The target is the bacterial iron-sulfur cluster assembly protein CyaY.

Target sequence: MDQHEFMQLADQCLARAAAWLEQLDPDEVDYLTGDGVLTMEFGDGSRFVLSRQSATSQIWLAASAAGLHYTYDAASRQWLDDKHGDQLFSRLNKLVADKLGHPVAQ

Starting binder sequence: GEEEELEELEKILLEKLKRYLEEMGVSEEIQQEFINLFQKLVRLYRHGSPNFNFAKMRQVFEIVEIFVKDYAESQAEEEQ

The predicted pose of the binder on its target:
Amino acid sequence: MDQHEFMQLADQCLARAAAWLEQLDPDEVDYLTGDGVLTMEFGDGSRFVLSRQSATSQIWLAASAAGLHYTYDAASRQWLDDKHGDQLFSRLNKLVADKLGHPVAQ
Amino acid sequence: GEEEELEELEKILLEKLKRYLEEMGVSEEIQQEFINLFQKLVRLYRHGSPNFNFAKMRQVFEIVEIFVKDYAESQAEEEQ
């Protein structure tokens, strides 16, 4: 994948995450985005971070002391975790729901 | 004042990050990516959060440390 295509897909991914977070209660989770980074802040003061990483052509997620790497899979049109093949938005939805203590819409 | 103290802490944490990256064996090119990430996060929070403070800046540093550790572990596994 060339870097122009990576940057477009990664920024679309971050924009999708932002649009999803915007639908949630800002008193439970607030977010900031810019320069290929999206941050989440929760009521307990903890934070998750999504960052595009052009050097590796990946999106990185830092959540609850764990770092996760996602690579775009053109066949499925999804960002998949290097180690387990999990989908980024499925994992992010679960992580946020666990942090909030209740299910959240996808 | 407090703005100057936050700037001083940022400089201290940047130097600590550079040392950590060197200790972890990260190439100079990739080191610059992590340095840029830390600075982007600090700017994003300072612009978007008027209550940004020393504790939150230290949290940003810890987040970047998670990324560095995970990256370095991935490189070690790939080389095997």

All structures and outcomes here are computed predictions, and no binding has been measured.

Step 1, K40R+L44H+F67W, ranks far worse than the starting design. Binder R40 gains a salt bridge to target D35, H44 hydrogen bonds to target T39 and the L32 backbone, and W67 bonds to the target's L61 backbone. Meanwhile, binder Y45 loses its hold on target L32 and T39. The new bonds may not repay the cost of putting a polar ring and a larger aromatic into hydrophobic sites.

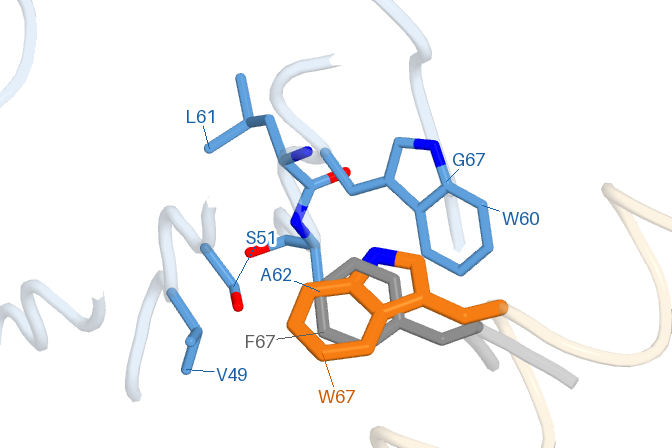
F67W, with the old side chain in gray, the new one in orange, and target V49, S51, W60, L61 and A62 in blue. Throughout, dashed lines are the polar contacts of just the one model drawn; the text goes by what most predictions agree on, which may be fewer bonds.

Step 2, K40N+L44Q+K56Y+D70Y, is a much poorer predicted binder than the start. Binder Q44 trades leucine's contacts with target L32 and T33 for hydrogen bonds, and Y70 lacks aspartate's hydrogen bond to target H69. N40 and Y56 hardly reach the target. The starting design remains the parent sequence, the best so far and the base for further mutations.

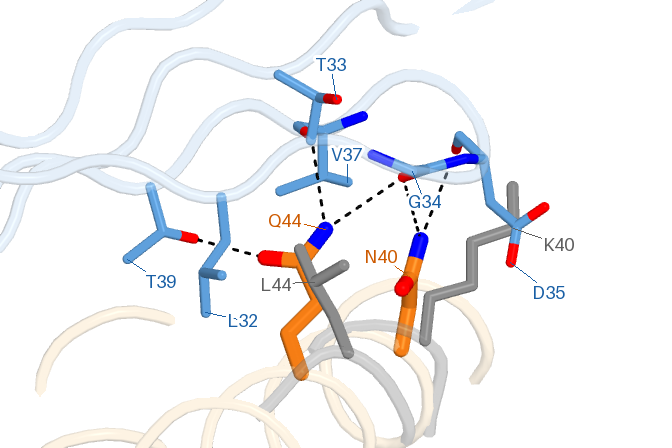
L44Q+K40N beside target L32, T33, D35, V37 and T39.

Step 3, E10K+F54L+K56T, ranks better and becomes the parent sequence. Binder K56 lies against target R47, placing like charges together, whereas the short, neutral threonine only grazes it. Relief of that repulsion is a plausible reason for the gain. Binder positions 10 and 54 have no lasting contact with the target before or after, but their mutations could still contribute through the binder's own fold.

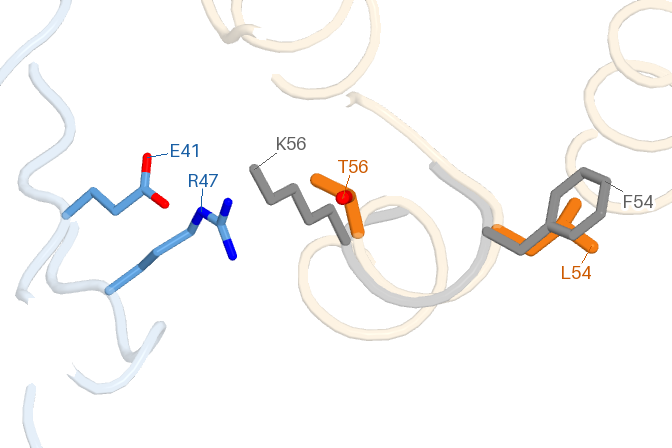
K56T+F54L, shown with target E41 and R47.

Step 4, E33H+I66Y+F67L+Y71L, is predicted to be severely damaging. Binder F67 spans target V49, W60, L61 and A62, of which leucine reaches only A62. Binder Y66 keeps target A65 but loses isoleucine's contacts with A62 and A66. Since H33 and L71 retain their predecessors' partners, thinner coverage of this hydrophobic surface seems the likelier cause.

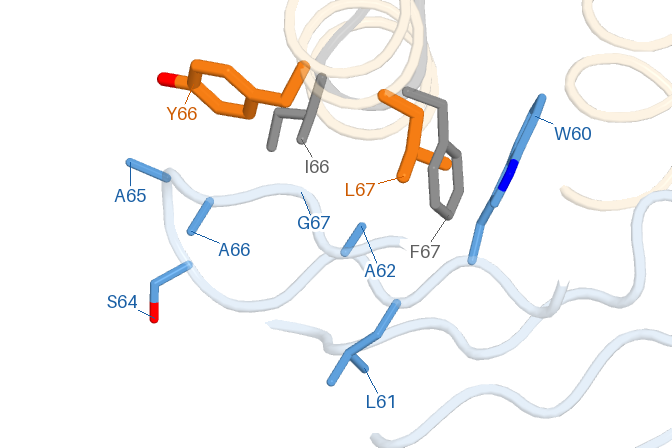
F67L+I66Y over target W60, L61, A62, A65 and A66.

Step 5, E33W+Y45F+Q59R, ranks far below the parent sequence. Binder Q59 hydrogen bonds to target R47, and arginine replaces that bond with a nearby positive charge, which probably repels. Binder F45 stays against target T39 and R47 but loses L32. New contacts from binder W33 to target Q53 and W60 do not rescue the combination.

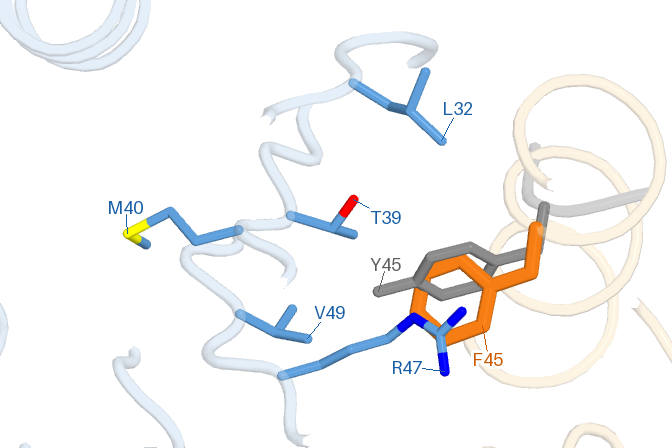
Y45F among target L32, T39, R47 and V49.

Step 6, Y45V alone, gives a better predicted binder and is carried forward. The tyrosine rests against target L32, T39 and R47, which valine scarcely brushes, yet binder L44 now reaches target V37 and binder Q59 settles against target R47. The large ring may have been keeping its neighbors from seating well, so a residue in contact with the target is not necessarily helping.

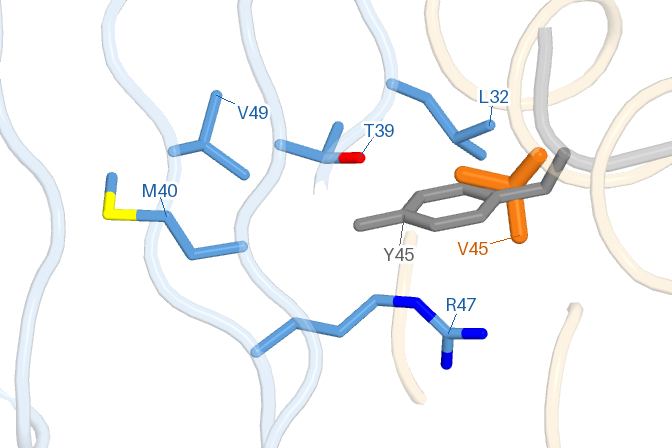
Y45V facing target L32, T39, R47 and V49.

Step 7, S74T, is predicted to be tolerated, with no real change in rank. Threonine's extra methyl group turns a glancing approach to target H69 into a closer contact, apparently of little value. The parent sequence keeps its serine.

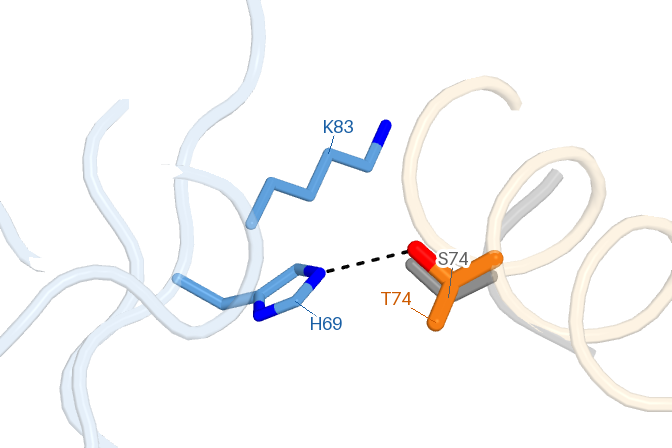
S74T near target H69 and K83.

Step 8, R43E+G48E+S49P+Q59S, ranks much worse. The binder gives up the salt bridge from R43 to target D35, the hydrogen bonds from S49 and Q59 to target R47, and Q59's bond to the target's G45 backbone. Binder E48 also brings a negative charge close to target D30 and E41. Lost pairing and added repulsion probably outweigh a new salt bridge between binder K40 and target D35.

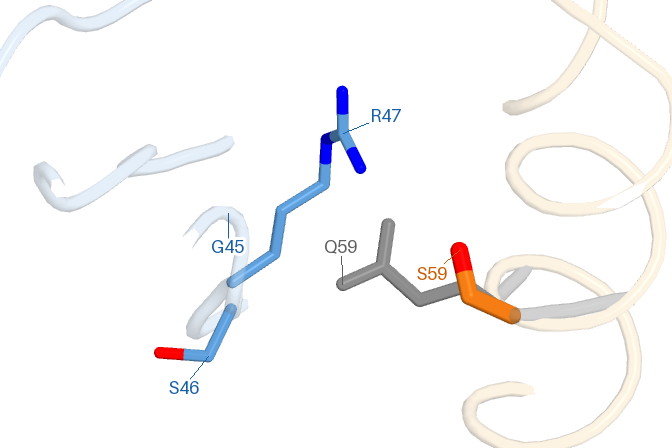
Q59S alongside target G45, S46 and R47.

Step 9, I12L+L14A+L41I+V60I, is predicted to be advantageous, and all its mutations enter the parent sequence. Among them, only position 41 steadily touches the target, where isoleucine keeps V37 and gives up V49. Binder K40 gains contact with target V37 while losing a hydrogen bond to the D35 backbone. These contacts do not explain the gain, which might instead come from how the binder's helices fit together.

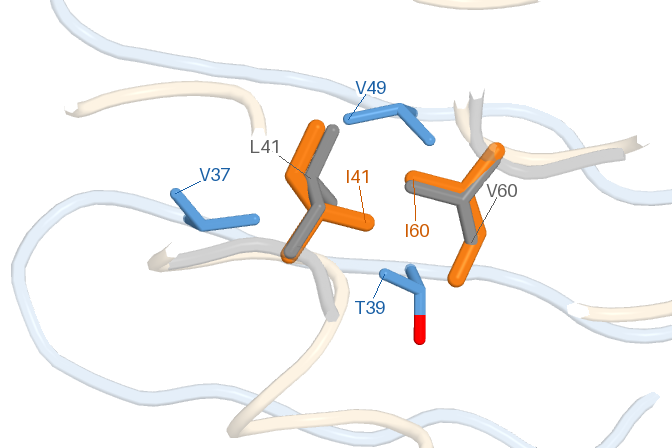
L41I+V60I, shown with target V37, T39 and V49.

Step 10, V45T+G48I+Q59E+I66N, yields a far poorer predicted binder. Binder I66 covers target A62, A65 and A66, a nonpolar patch that the polar asparagine abandons. Binder E59 forms a salt bridge with target R47 but loses the bond to the G45 backbone, plausibly because glutamate lacks glutamine's hydrogen bond donor. Closer contacts from binder T45 and I48 do not make up the difference.

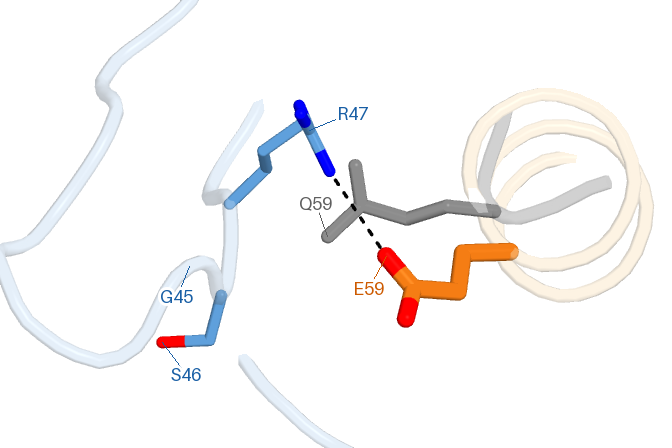
Q59E next to target G45, S46 and R47.

Step 11, E33Q+L44T+Q59H+E73L, is predicted to be highly damaging. Binder T44 keeps target L32 and T33 and bonds to the G34 backbone, but no longer reaches V37. Binder H59 leans on target S46 and R47 without glutamine's hydrogen bonds, and binder S74 loses its bond to target H69. Any of these losses could contribute, whereas the contacts at binder positions 33 and 73 change little.

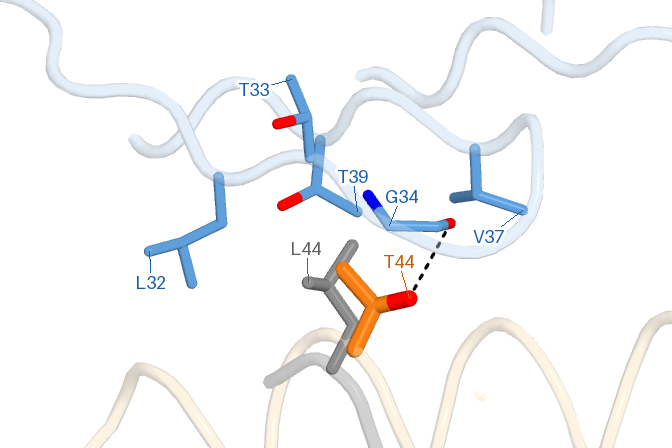
L44T against target L32, T33, G34 and V37.

Step 12, K40E+E73K+S74D, ranks worse than the parent sequence. Reversing the charge of binder K40 removes its salt bridge to target D35 and its contact with V37, leaving a backbone hydrogen bond. Binder K73 puts a positive charge near target K83, while D74 preserves the bond to target H69. A poorer match of charges is the likely explanation.

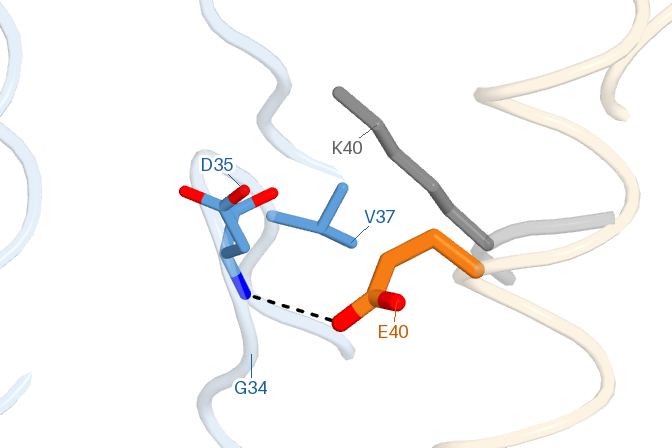
K40E beside target G34, D35 and V37.

Step 13, S49G+D70F+Y71L+E77R, makes a much poorer predicted binder. Binder F70 still touches target H69 but cannot hydrogen bond to it as aspartate does, and L71 loses tyrosine's contact with target W60. Binder E77 pairs with target K83, so arginine turns a salt bridge into a meeting of like charges. Together these changes probably loosen the end of the binder's third helix.

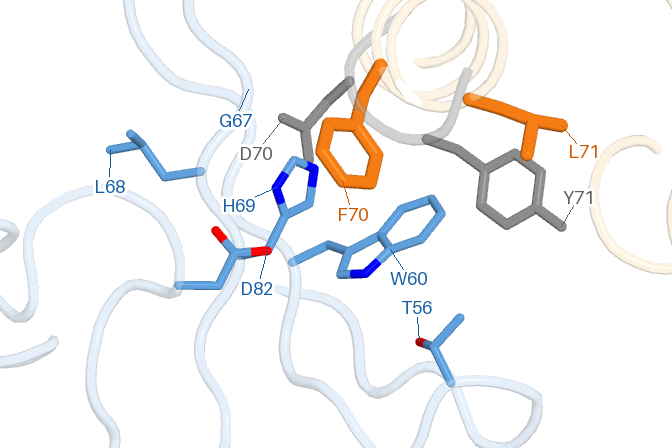
D70F+Y71L with target W60, G67 and H69.

Step 14, S74Q, ranks about level with the parent sequence and is not kept. Glutamine exchanges serine's hydrogen bond to target H69 for one to target Q58, while still lying against H69. As with threonine, the position appears to accept a different neutral polar side chain without benefiting from it.

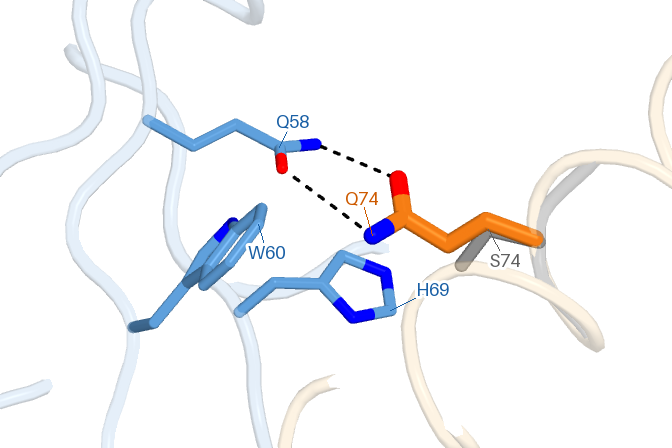
S74Q near target Q58, W60 and H69.

Step 15, F34T+L44S+V45Q+Q59W, is predicted to be strongly damaging. Binder T34 loses phenylalanine's contact with target W60, and S44 loses leucine's contacts with target L32 and T33. Binder W59 drops glutamine's hydrogen bonds and reaches target V49, which binder F67 no longer touches. Binder T34 and Q45 do form new hydrogen bonds, but these again seem a poor exchange for hydrophobic contact.

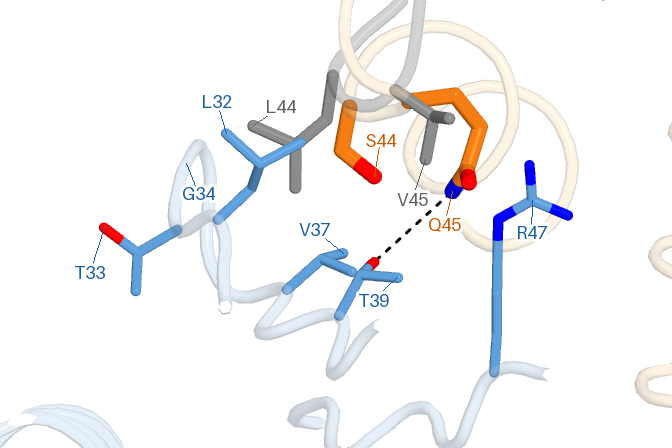
L44S+V45Q across target L32, T33, V37, T39 and R47.

Step 16, L44F+I66V+F67L+E77Q, ranks far worse. Binder F44 leaves target L32 and T33, touching only G34 and V37. The smaller V66 loses target A62 and A65, L67 loses target V49 and L61, and Q77 forfeits the salt bridge to target K83. That lost charge pair complicates the reading, but the result suggests that the nonpolar sites depend on size and shape as well as hydrophobicity.

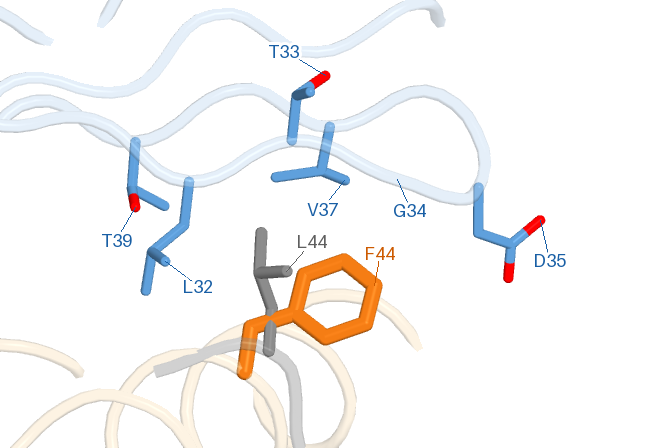
L44F among target L32, T33, G34 and V37.

The best design is the parent sequence established in step 9, carrying E10K+I12L+L14A+L41I+Y45V+F54L+K56T+V60I. It ranks far better than the start, and its interface is predicted with confidence.

Final binder sequence: GEEEELEELKKLLAEKLKRYLEEMGVSEEIQQEFINLFQKIVRLVRHGSPNFNLATMRQIFEIVEIFVKDYAESQAEEEQ

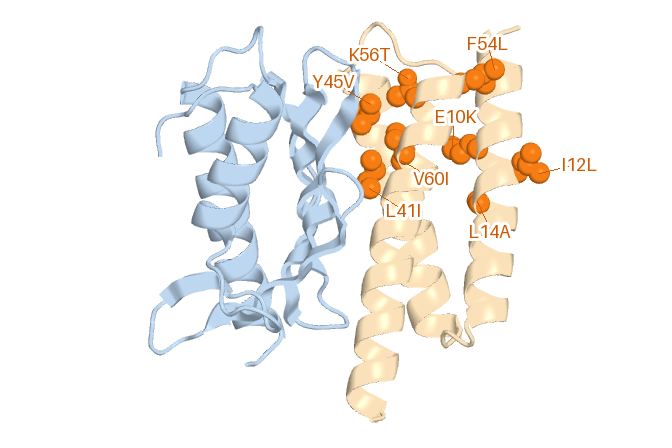
The whole final complex, with the target in pale blue, the binder in pale orange, and side chains that differ from the start as orange spheres.

The predictions favor a binder whose second and third helices lay well-fitted hydrophobic side chains across CyaY's strands. Binder L44 covers target L32, T33 and V37, with I41 also on V37. Binder I63 meets target V49, I66 covers the target's alanine patch, and F67 spans target V49 and W60 through A62, while the binder's aromatic F34 and Y71 also meet W60. Every replacement of binder L44, I66 or F67 ranks far worse, though always alongside other mutations, so their individual importance is inferred.

Around this core, the predictions favor matched polar partners: positive binder K40 and R43 for target D35, negative binder E77 for target K83, and binder D70 hydrogen bonding to target H69. Glutamine appears to suit binder position 59 because it bonds to both target R47 and the G45 backbone, which no replacement tried there does. Valine is preferred to tyrosine at binder position 45, the only gain isolated to a single mutation, and position 74 accepts serine, threonine or glutamine. The predictions argue against placing positive charge near target R47 or K83, placing negative charge near target D30, D35 or E41, and trading the fitted nonpolar contacts of the core for extra hydrogen bonds.